The target is an NTP pyrophosphohydrolase.

Target sequence: MTTPTHIVQLNGFARSPLVDVARPYEDQIRFSVRRMDGAKLWAYSLWRAPDGADLLAEIPFSEEYIQCAGDAEGVTVEVRVVDEAGTAHQYTVGKPTGGDDAEPTETIRWDEGRHSTKVHPHEVFSLDEAADLFVAYYRDNHVPSDHTLREI

Starting minibinder: MSFEEELEKLKEKGKKEVEELAEEKGFTEKQKAWLLLQFFSFLKSFEEAYLEGIDFSKKPGRFADKNPTEKKKKEILDFSFEFVKEMGKEL

Here is the predicted structure of the unmutated complex.
């Protein structure tokens, strides 16, 4: 008896419950993230469904989530967290080995290059690295604590 | 054709394509149900954006096109249906 606990969204638009019935959730996450080409599929988001949600009736949004954008040349990963006071904070995620660079030098592009953002070198992920973060987030509803978070 | 008529046509087309793929690949009932769930969930997202005016760019979607043209909306919908078919092919 498997009840979906999370929702995924493609390109900021198409949502569906992540249901561990036909395929393991890890395979479903990797299937999607590996297909990010920055043109047809440029963004992927994941959040926890509210307890008791009827996902056949409505697929709810969340104020807390993980998301990414990019392609095989580089992916930016972000998390949104709501603190105890109810204030939302958006962060760019970085690898544990990040430095104190004064300026972000790397460019992540999505949506056929129509949009871009600057990130630090340790904030650039491969598709597989991004998928690993999403799998961890599915399990724990946060990224691993050894990663950096830069508020944006 | 009205958006409501186009939507019903898309529902029928997508359901038929999922059922044809299920027959072709010999899906179990669980696999078929899972793929239909993906299809109808994606379609519901389109209904919300188009009929109800929900602004997806503000709720998990900083990377979404904030003001997509009607052409762009259709491209996203078409990709979403093709993506469901790719999910099914990989079962």
């Amino acid at each position: 008896m498997t009840t979906p606990t999370h929702i995924v969204q493609l390109n900021g638009f198409a949502r569906s419950p992540l249901v561990d019935v036909a395929r393991p959730y890890e395979d479903q996450i990797r299937f999607s993230v590996r297909r990010m080409d920055g043109a047809k599929l440029w963004a992927y988001s994941l959040w926890r469904a509210p307890d008791g949600a009827d996902l056949l009736a409505e697929i709810p949004f969340s104020e807390e989530y993980i998301q990414c954008a990019g392609d095989a040349e580089g992916v930016t990963v972000e998390v949104r967290v709501v603190d105890e006071a109810g204030t939302a904070h958006q962060y760019t995620v970085g690898k544990p080995t990040g430095g104190d660079d004064a300026e972000p030098t790397e460019t992540i592009r999505w949506d056929e290059g129509r949009h871009s953002t600057k990130v630090h070198p340790h904030e650039v992920f491969s598709l597989d690295e991004a998928a690993d973060l999403f799998v961890a987030y599915y399990r724990d509803n946060h990224v691993p604590s050894d990663h950096t978070l830069r508020e944006i | 054709m009205s958006f409501e008529e186009e939507l019903e046509k898309l529902k029928e087309k997508g359901k038929k394509e999922v059922e044809e793929l299920a027959e072709e690949k010999g899906f179990t009932e669980k696999q078929k149900a899972w793929l239909l769930l993906q299809f109808f969930s994606f379609l519901k997202s389109f209904e919300e954006a188009y009929l109800e005016g929900i602004d997806f760019s503000k709720k998990p979607g900083r990377f979404a096109d904030k003001n997509p043209t009607e052409k762009k909306k259709k491209e996203i919908l078409d990709f979403s249906f093709e993506f469901v078919k790719e999910m099914g092919k990989e079962l």

Every structure and binding effect described here is a computed prediction rather than a measurement.

In the starting binder, F42 touches target L10, A14, R15 and S16, F56 target F13 and F61, and A64 target G12, while S80 grazes target A14. Does F42W/F56Y/A64I/S80F cost any binding?

No, it gains predicted binding and becomes the current lead. Binder W42 hydrogen-bonds to target S16, Y56 keeps its partners, and I64 and F80 both reach target F13. Surrounding that ring with nonpolar groups probably helps, though no single replacement can take the credit.

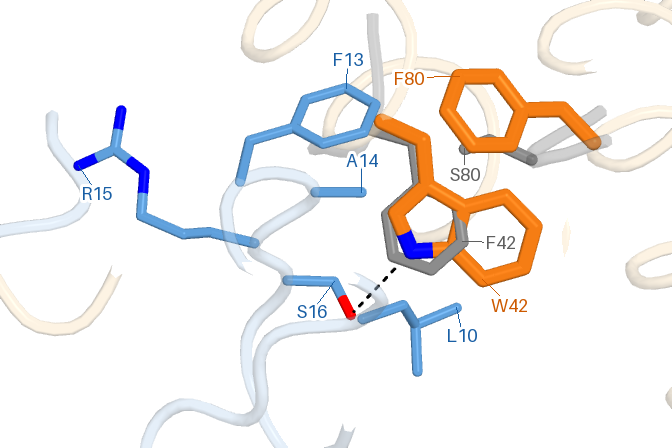
F42W and S80F near target L10, F13, A14 and S16, with old side chains gray, new ones orange and target residues blue. Here and below, any dashes link polar atoms that lie close in one sampled model; only those that persist from model to model count as bonds in the text.

Binder L37 rests on target P17 and L56, K59 on target F61, F80 on target F13 and A14, and E90 on target F31. Does L37A/K59H/F80D/E90K hurt or help?

It hurts predicted binding badly. H59 keeps its partner and K90 moves to target R23, but A37 and D80 hardly reach the target, suggesting that lost hydrophobic packing matters.

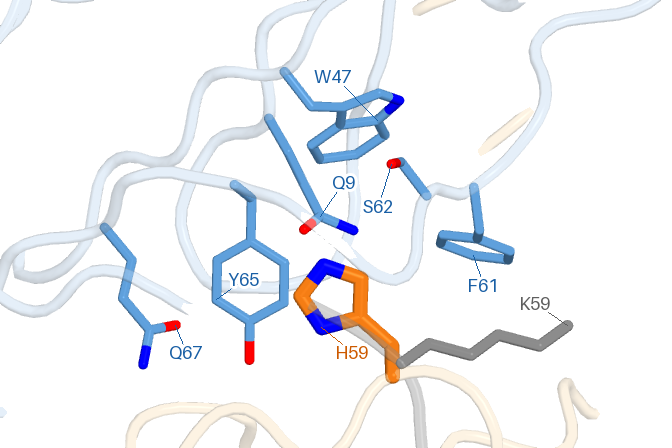
K59H near target W47, F61 and Y65.

Binder F63 nestles against target A43, Q67, C68, A69 and W110, and L91 against target A22 and R23. How does F63M/L91Y fare against the current lead?

It is predicted to fare far worse. M63 packs against only target Q67 and W110, and Y91 makes little contact. Methionine may fill the site less well than a flat ring.

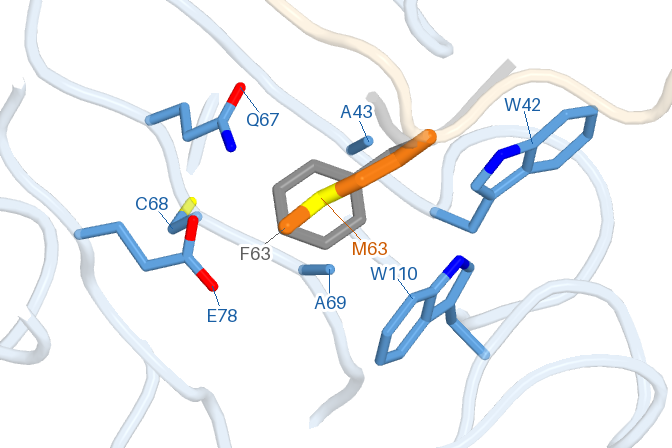
F63M near target Q67, A69 and W110.

Binder K72 lies against target W42 and salt-bridges target D111, while L37 meets target P17 and L56. Does L37I/K72I cost anything?

Yes, much of the predicted binding is lost. I37 keeps only target P17 and I72 has no lasting partner, so the missing charge pair and packing may both contribute.

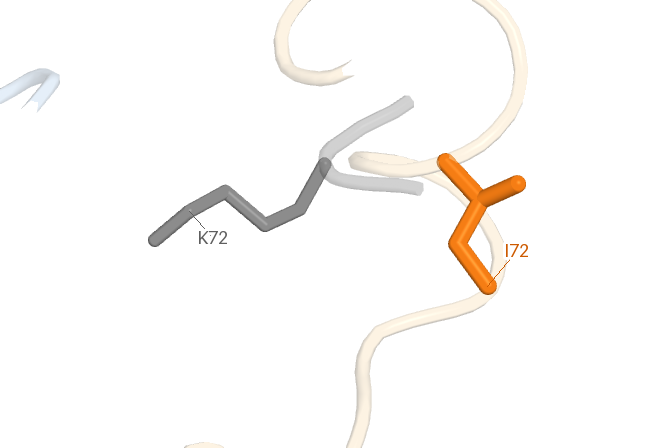
K72I, with the old binder overlaid on the new pose.

Binder K30 only brushes target M1 and V21, whereas F63 fills the site beside target W110. Is K30E/F63L a help or a hindrance?

A major hindrance, in the prediction. E30 stays peripheral, and L63 merely skims target N11, G12 and W42. Vacating the phenylalanine's site is the likelier cause.

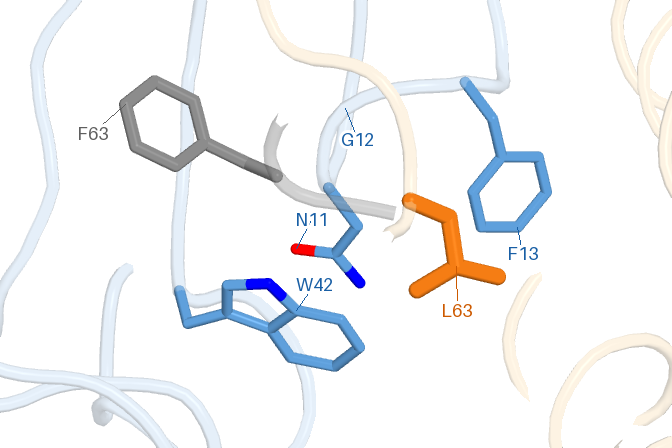
F63L near target N11, G12 and W42, with the old binder overlaid on the new pose.

How does K30R/K72R fare, preserving the charges of the binder lysines near target V21 and on target W42 and D111?

Predicted binding is worse. R30 settles against target V21, and R72 keeps the salt bridge but leaves target W42. Charge alone may not be enough at binder position 72.

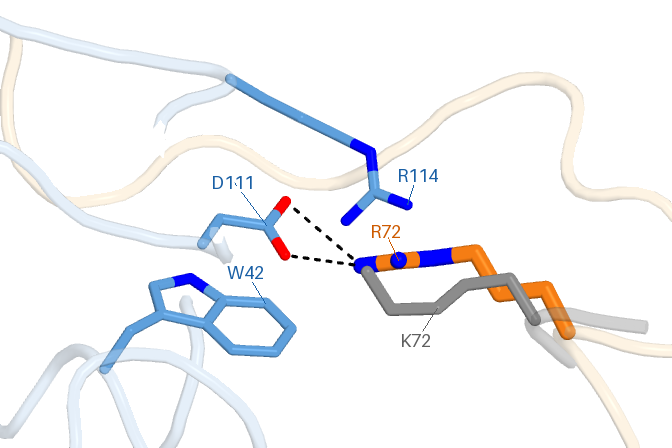
K72R near target W42, D111 and R114.

Is there a cost to K72E/L91I, which replaces the lysine paired with target D111 and the leucine on target A22 and R23?

Yes, predicted binding falls steeply. I91 touches target R23 and P24, while E72 puts a negative charge beside target D111, probably turning attraction into repulsion.

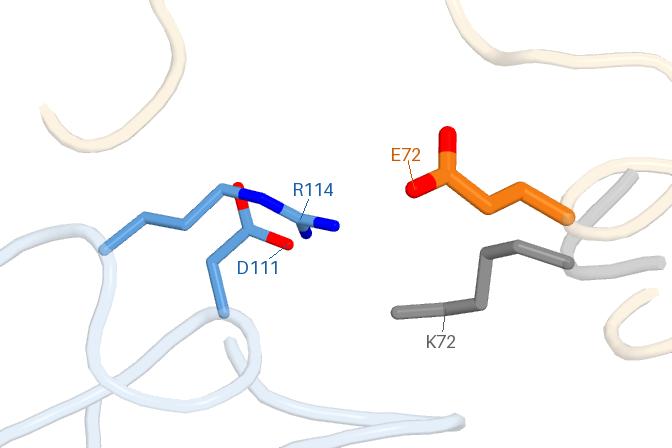
K72E near target D111 and R114, with the old binder overlaid on the new pose.

Binder W42 contacts target L10, A14 and S16, Y56 target F13 and F61, and E90 target F31, while K30 is peripheral. Does K30L/W42L/Y56S/E90F help or hurt?

It hurts modelled binding. L30 reaches target M1 and F90 adds target R23 and D27, but L42 loses the hydrogen bond to target S16 and S56 disengages. Losing two rings plausibly outweighs the gains at the edge.

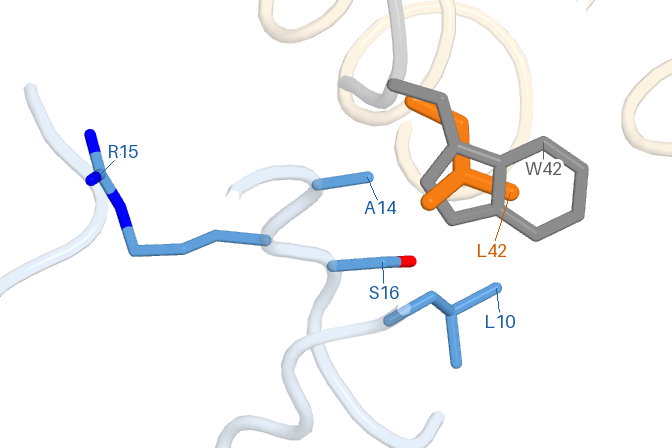
W42L near target L10, A14 and S16.

Binder A49 and F80 both touch target F13, and F80 also covers target A14. How does A49R/F80S compare with the current lead?

The mutant is predicted to be much worse. R49 still meets target F13, but S80 has no stable contact. That nonpolar patch probably suffers from the missing ring, the added charge or both.

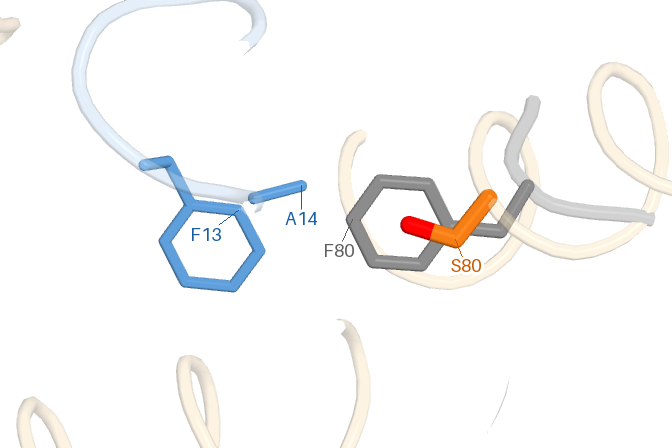
F80S near target F13 and A14.

Binder E48 salt-bridges target R15, and F79 leans on target K40 and L41. Does E48R/F79V sacrifice any binding?

Yes, the computed loss is large. R48 pairs with target E58 but sits near positive target R15, and V79 no longer reaches target L41. Repulsion and thinner packing are both plausible causes.

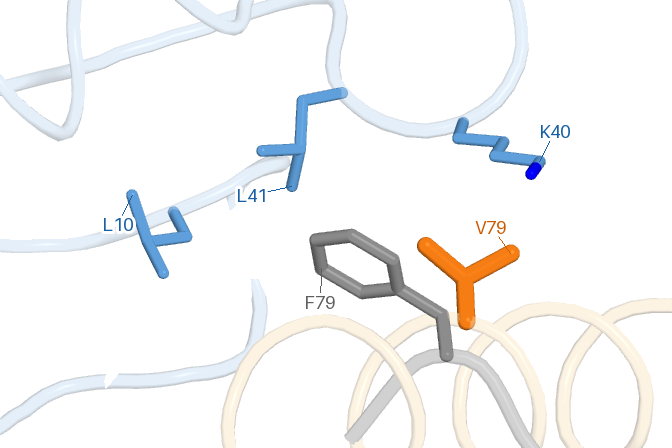
F79V near target L10, K40 and L41.

Binder S45 hydrogen-bonds to the target backbone at F13 and R15. F63 sits by target W110, I76 touches target F13, and E82 pairs with target K40. Does S45V/F63I/I76L/E82I hurt or help?

It greatly hurts predicted binding. I63 keeps much of its site and L76 adds target A14, but valine's side chain cannot hydrogen-bond and I82 loses the salt bridge. Those polar losses may contribute.

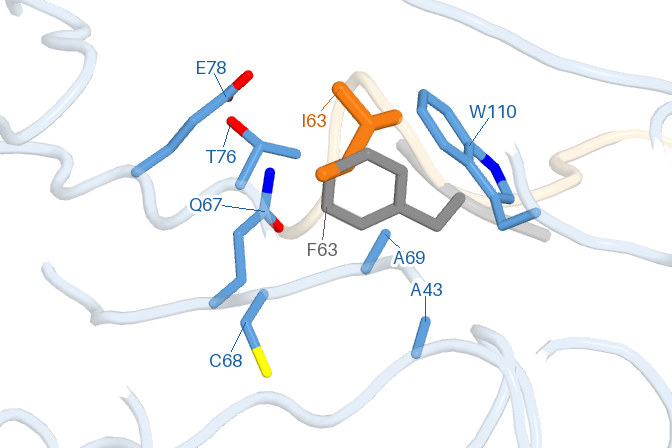
F63I near target Q67, A69, E78 and W110.

With binder L37 on target P17 and L56, and F46 on target F13, how does L37K/F46I fare?

Far worse, the prediction says. Both positions keep their partners, and K37 even adds target I59 and a hydrogen bond to the backbone of target L56. These contacts do not explain the drop.

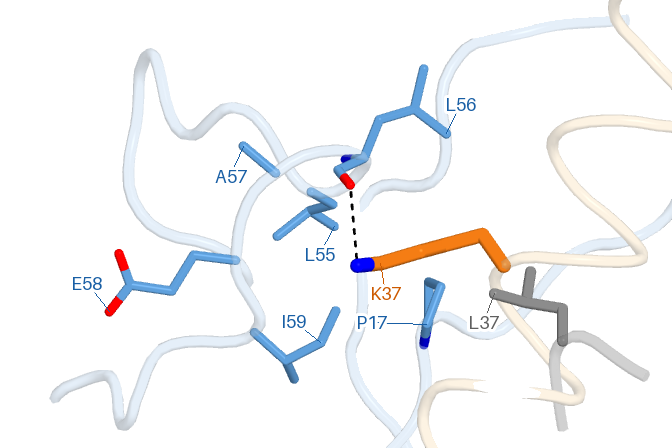
L37K near target P17, L56 and I59.

Does K30L/F46L cost anything, replacing the lysine grazing target V21 and the same ring on target F13?

Yes, expected binding drops sharply, although L30 meets target V21 and L46 still touches target F13. Both mutants lacking F46 do poorly, hinting that its ring matters, but neither isolates it.

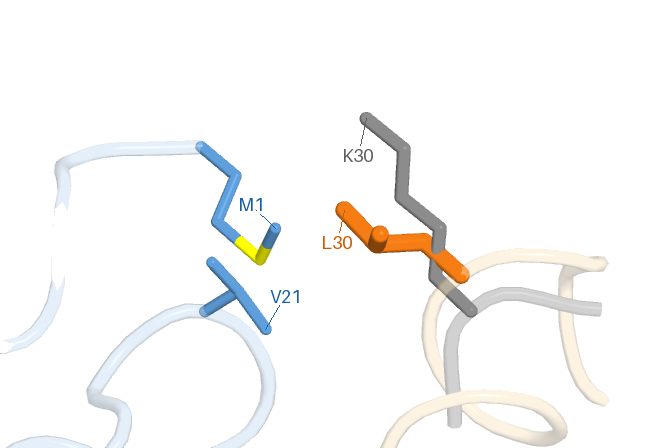
K30L near target M1 and V21.

Binder Q38 hydrogen-bonds to target S16 and the backbone of target P17. P60 rests on target W47, F61 and Y65, its backbone bonding to target Q9. Does Q38N/P60G hurt or help?

It helps predicted binding, and this mutant becomes the current lead. N38 keeps only the bond to target S16, and G60 makes little contact, so the gain has no obvious source. Glycine's flexibility may let the loop settle more comfortably.

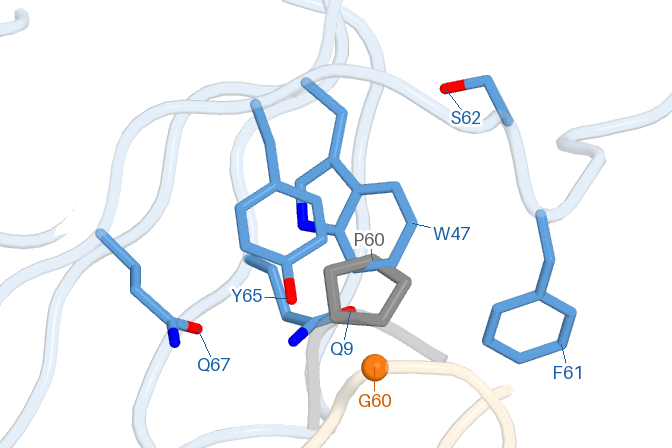
P60G near target Q9, W47, F61 and Y65.

Binder N38 now bonds to target S16, while K59 touches target F61, K72 target W42 and D111, and L91 target A22 and R23. How does N38D/K59T/K72V/L91I fare?

Modelled binding is far weaker. D38 and I91 keep their partners and T59 adds target W47, but V72 disengages, making the lost lysine a likely contributor again.

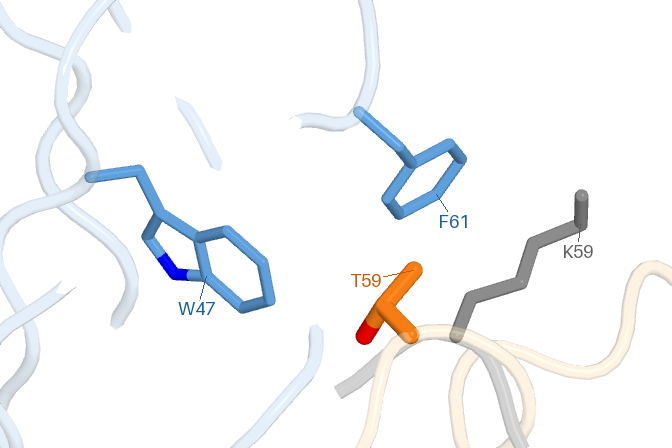
K59T near target W47 and F61.

Binder Y56 lies against target F13, R15 and F61, and G60 skims target Y65 and Q67. Does Y56W/G60K carry a cost?

Yes, predicted binding declines. K60 reaches target W47, but W56 loses target R15, and binder S45 and F46 slip off target F13. The added bulk may disturb neighboring packing.

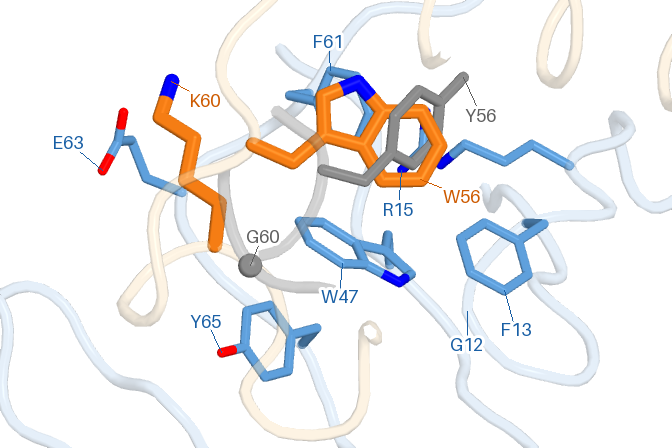
Y56W and G60K near target F13, R15, W47 and F61.

Binder F83 fits among target L10, F31, S32, R35 and L41. G60 makes little contact, K72 holds target W42 and D111, and L91 meets target A22 and R23. Does G60Q/K72Y/F83W/L91M help or hurt?

It hurts severely in the prediction. Q60 gains target W47 and F61, but Y72 trades its salt bridge for target N11 and F13. W83 retains only target F31, and M91 only target A22. Tryptophan may be too large for its site.

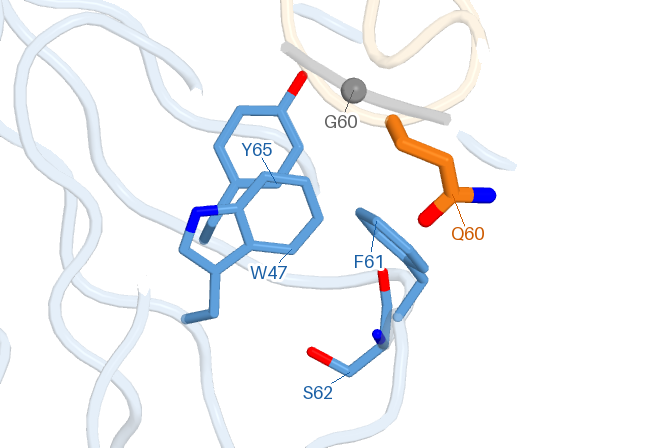
G60Q near target W47, F61 and Y65.

Binder Q31 grazes target A22, L37 touches target P17 and V19, R62 salt-bridges target E78, and F63 occupies its site by target W110. How does Q31K/L37F/R62H/F63M compare?

It is predicted to bind far worse. K31 has no lasting partner and F37 adds target L56. H62 loses the salt bridge, and M63 loses target A43 and a backbone hydrogen bond to target W42, probably loosening the loop's grip.

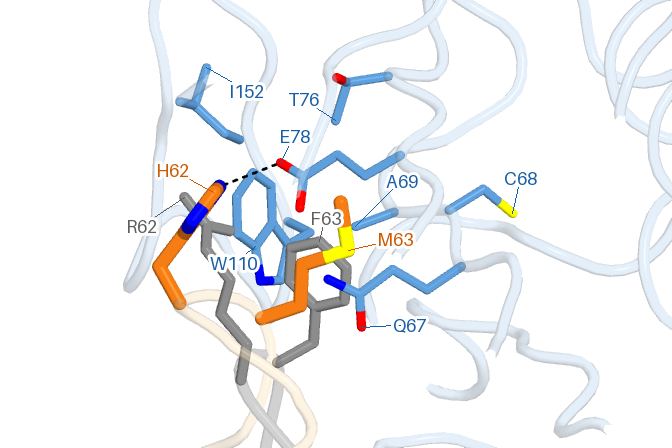
F63M and R62H near target Q67, E78 and W110.

The best design overall carries Q38N/F42W/F56Y/P60G/A64I/S80F and is predicted to bind far better than the start.

Final sequence: MSFEEELEKLKEKGKKEVEELAEEKGFTEKQKAWLLLNFFSWLKSFEEAYLEGIDYSKKGGRFIDKNPTEKKKKEILDFFFEFVKEMGKEL

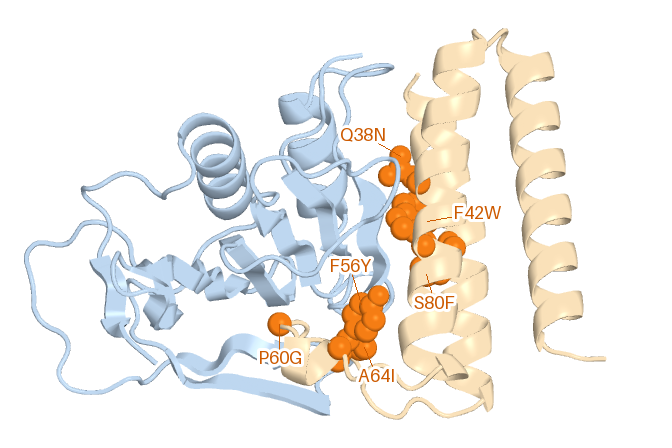
The final complex, with the target pale blue, the binder pale orange and side chains changed from the start as orange spheres.

Because replacements always come in groups, what this target wants at any one position is an inference. The predictions favor a largely nonpolar collar around target F13, built from binder F46, A49, Y50, Y56, I64, I76 and F80. They also favor well-fitted rings nearby: binder W42 on target L10 and A14, F63 beside target W110, F79 on target L41, and F83 between target L10 and F31.

The favored polar contacts are hydrogen bonds from binder S45 to the target backbone and from N38 to target S16, plus salt bridges from binder R62, K72 and E82 to target E78, D111 and K40, respectively. Glycine suits binder position 60, at least alongside N38.

The predictions argue against swapping binder F46, F63 or F80 for nonaromatic residues, enlarging F83, replacing L37 or K72, or reversing the charge in a salt bridge. Extra contacts at the edge do not appear to repay those losses.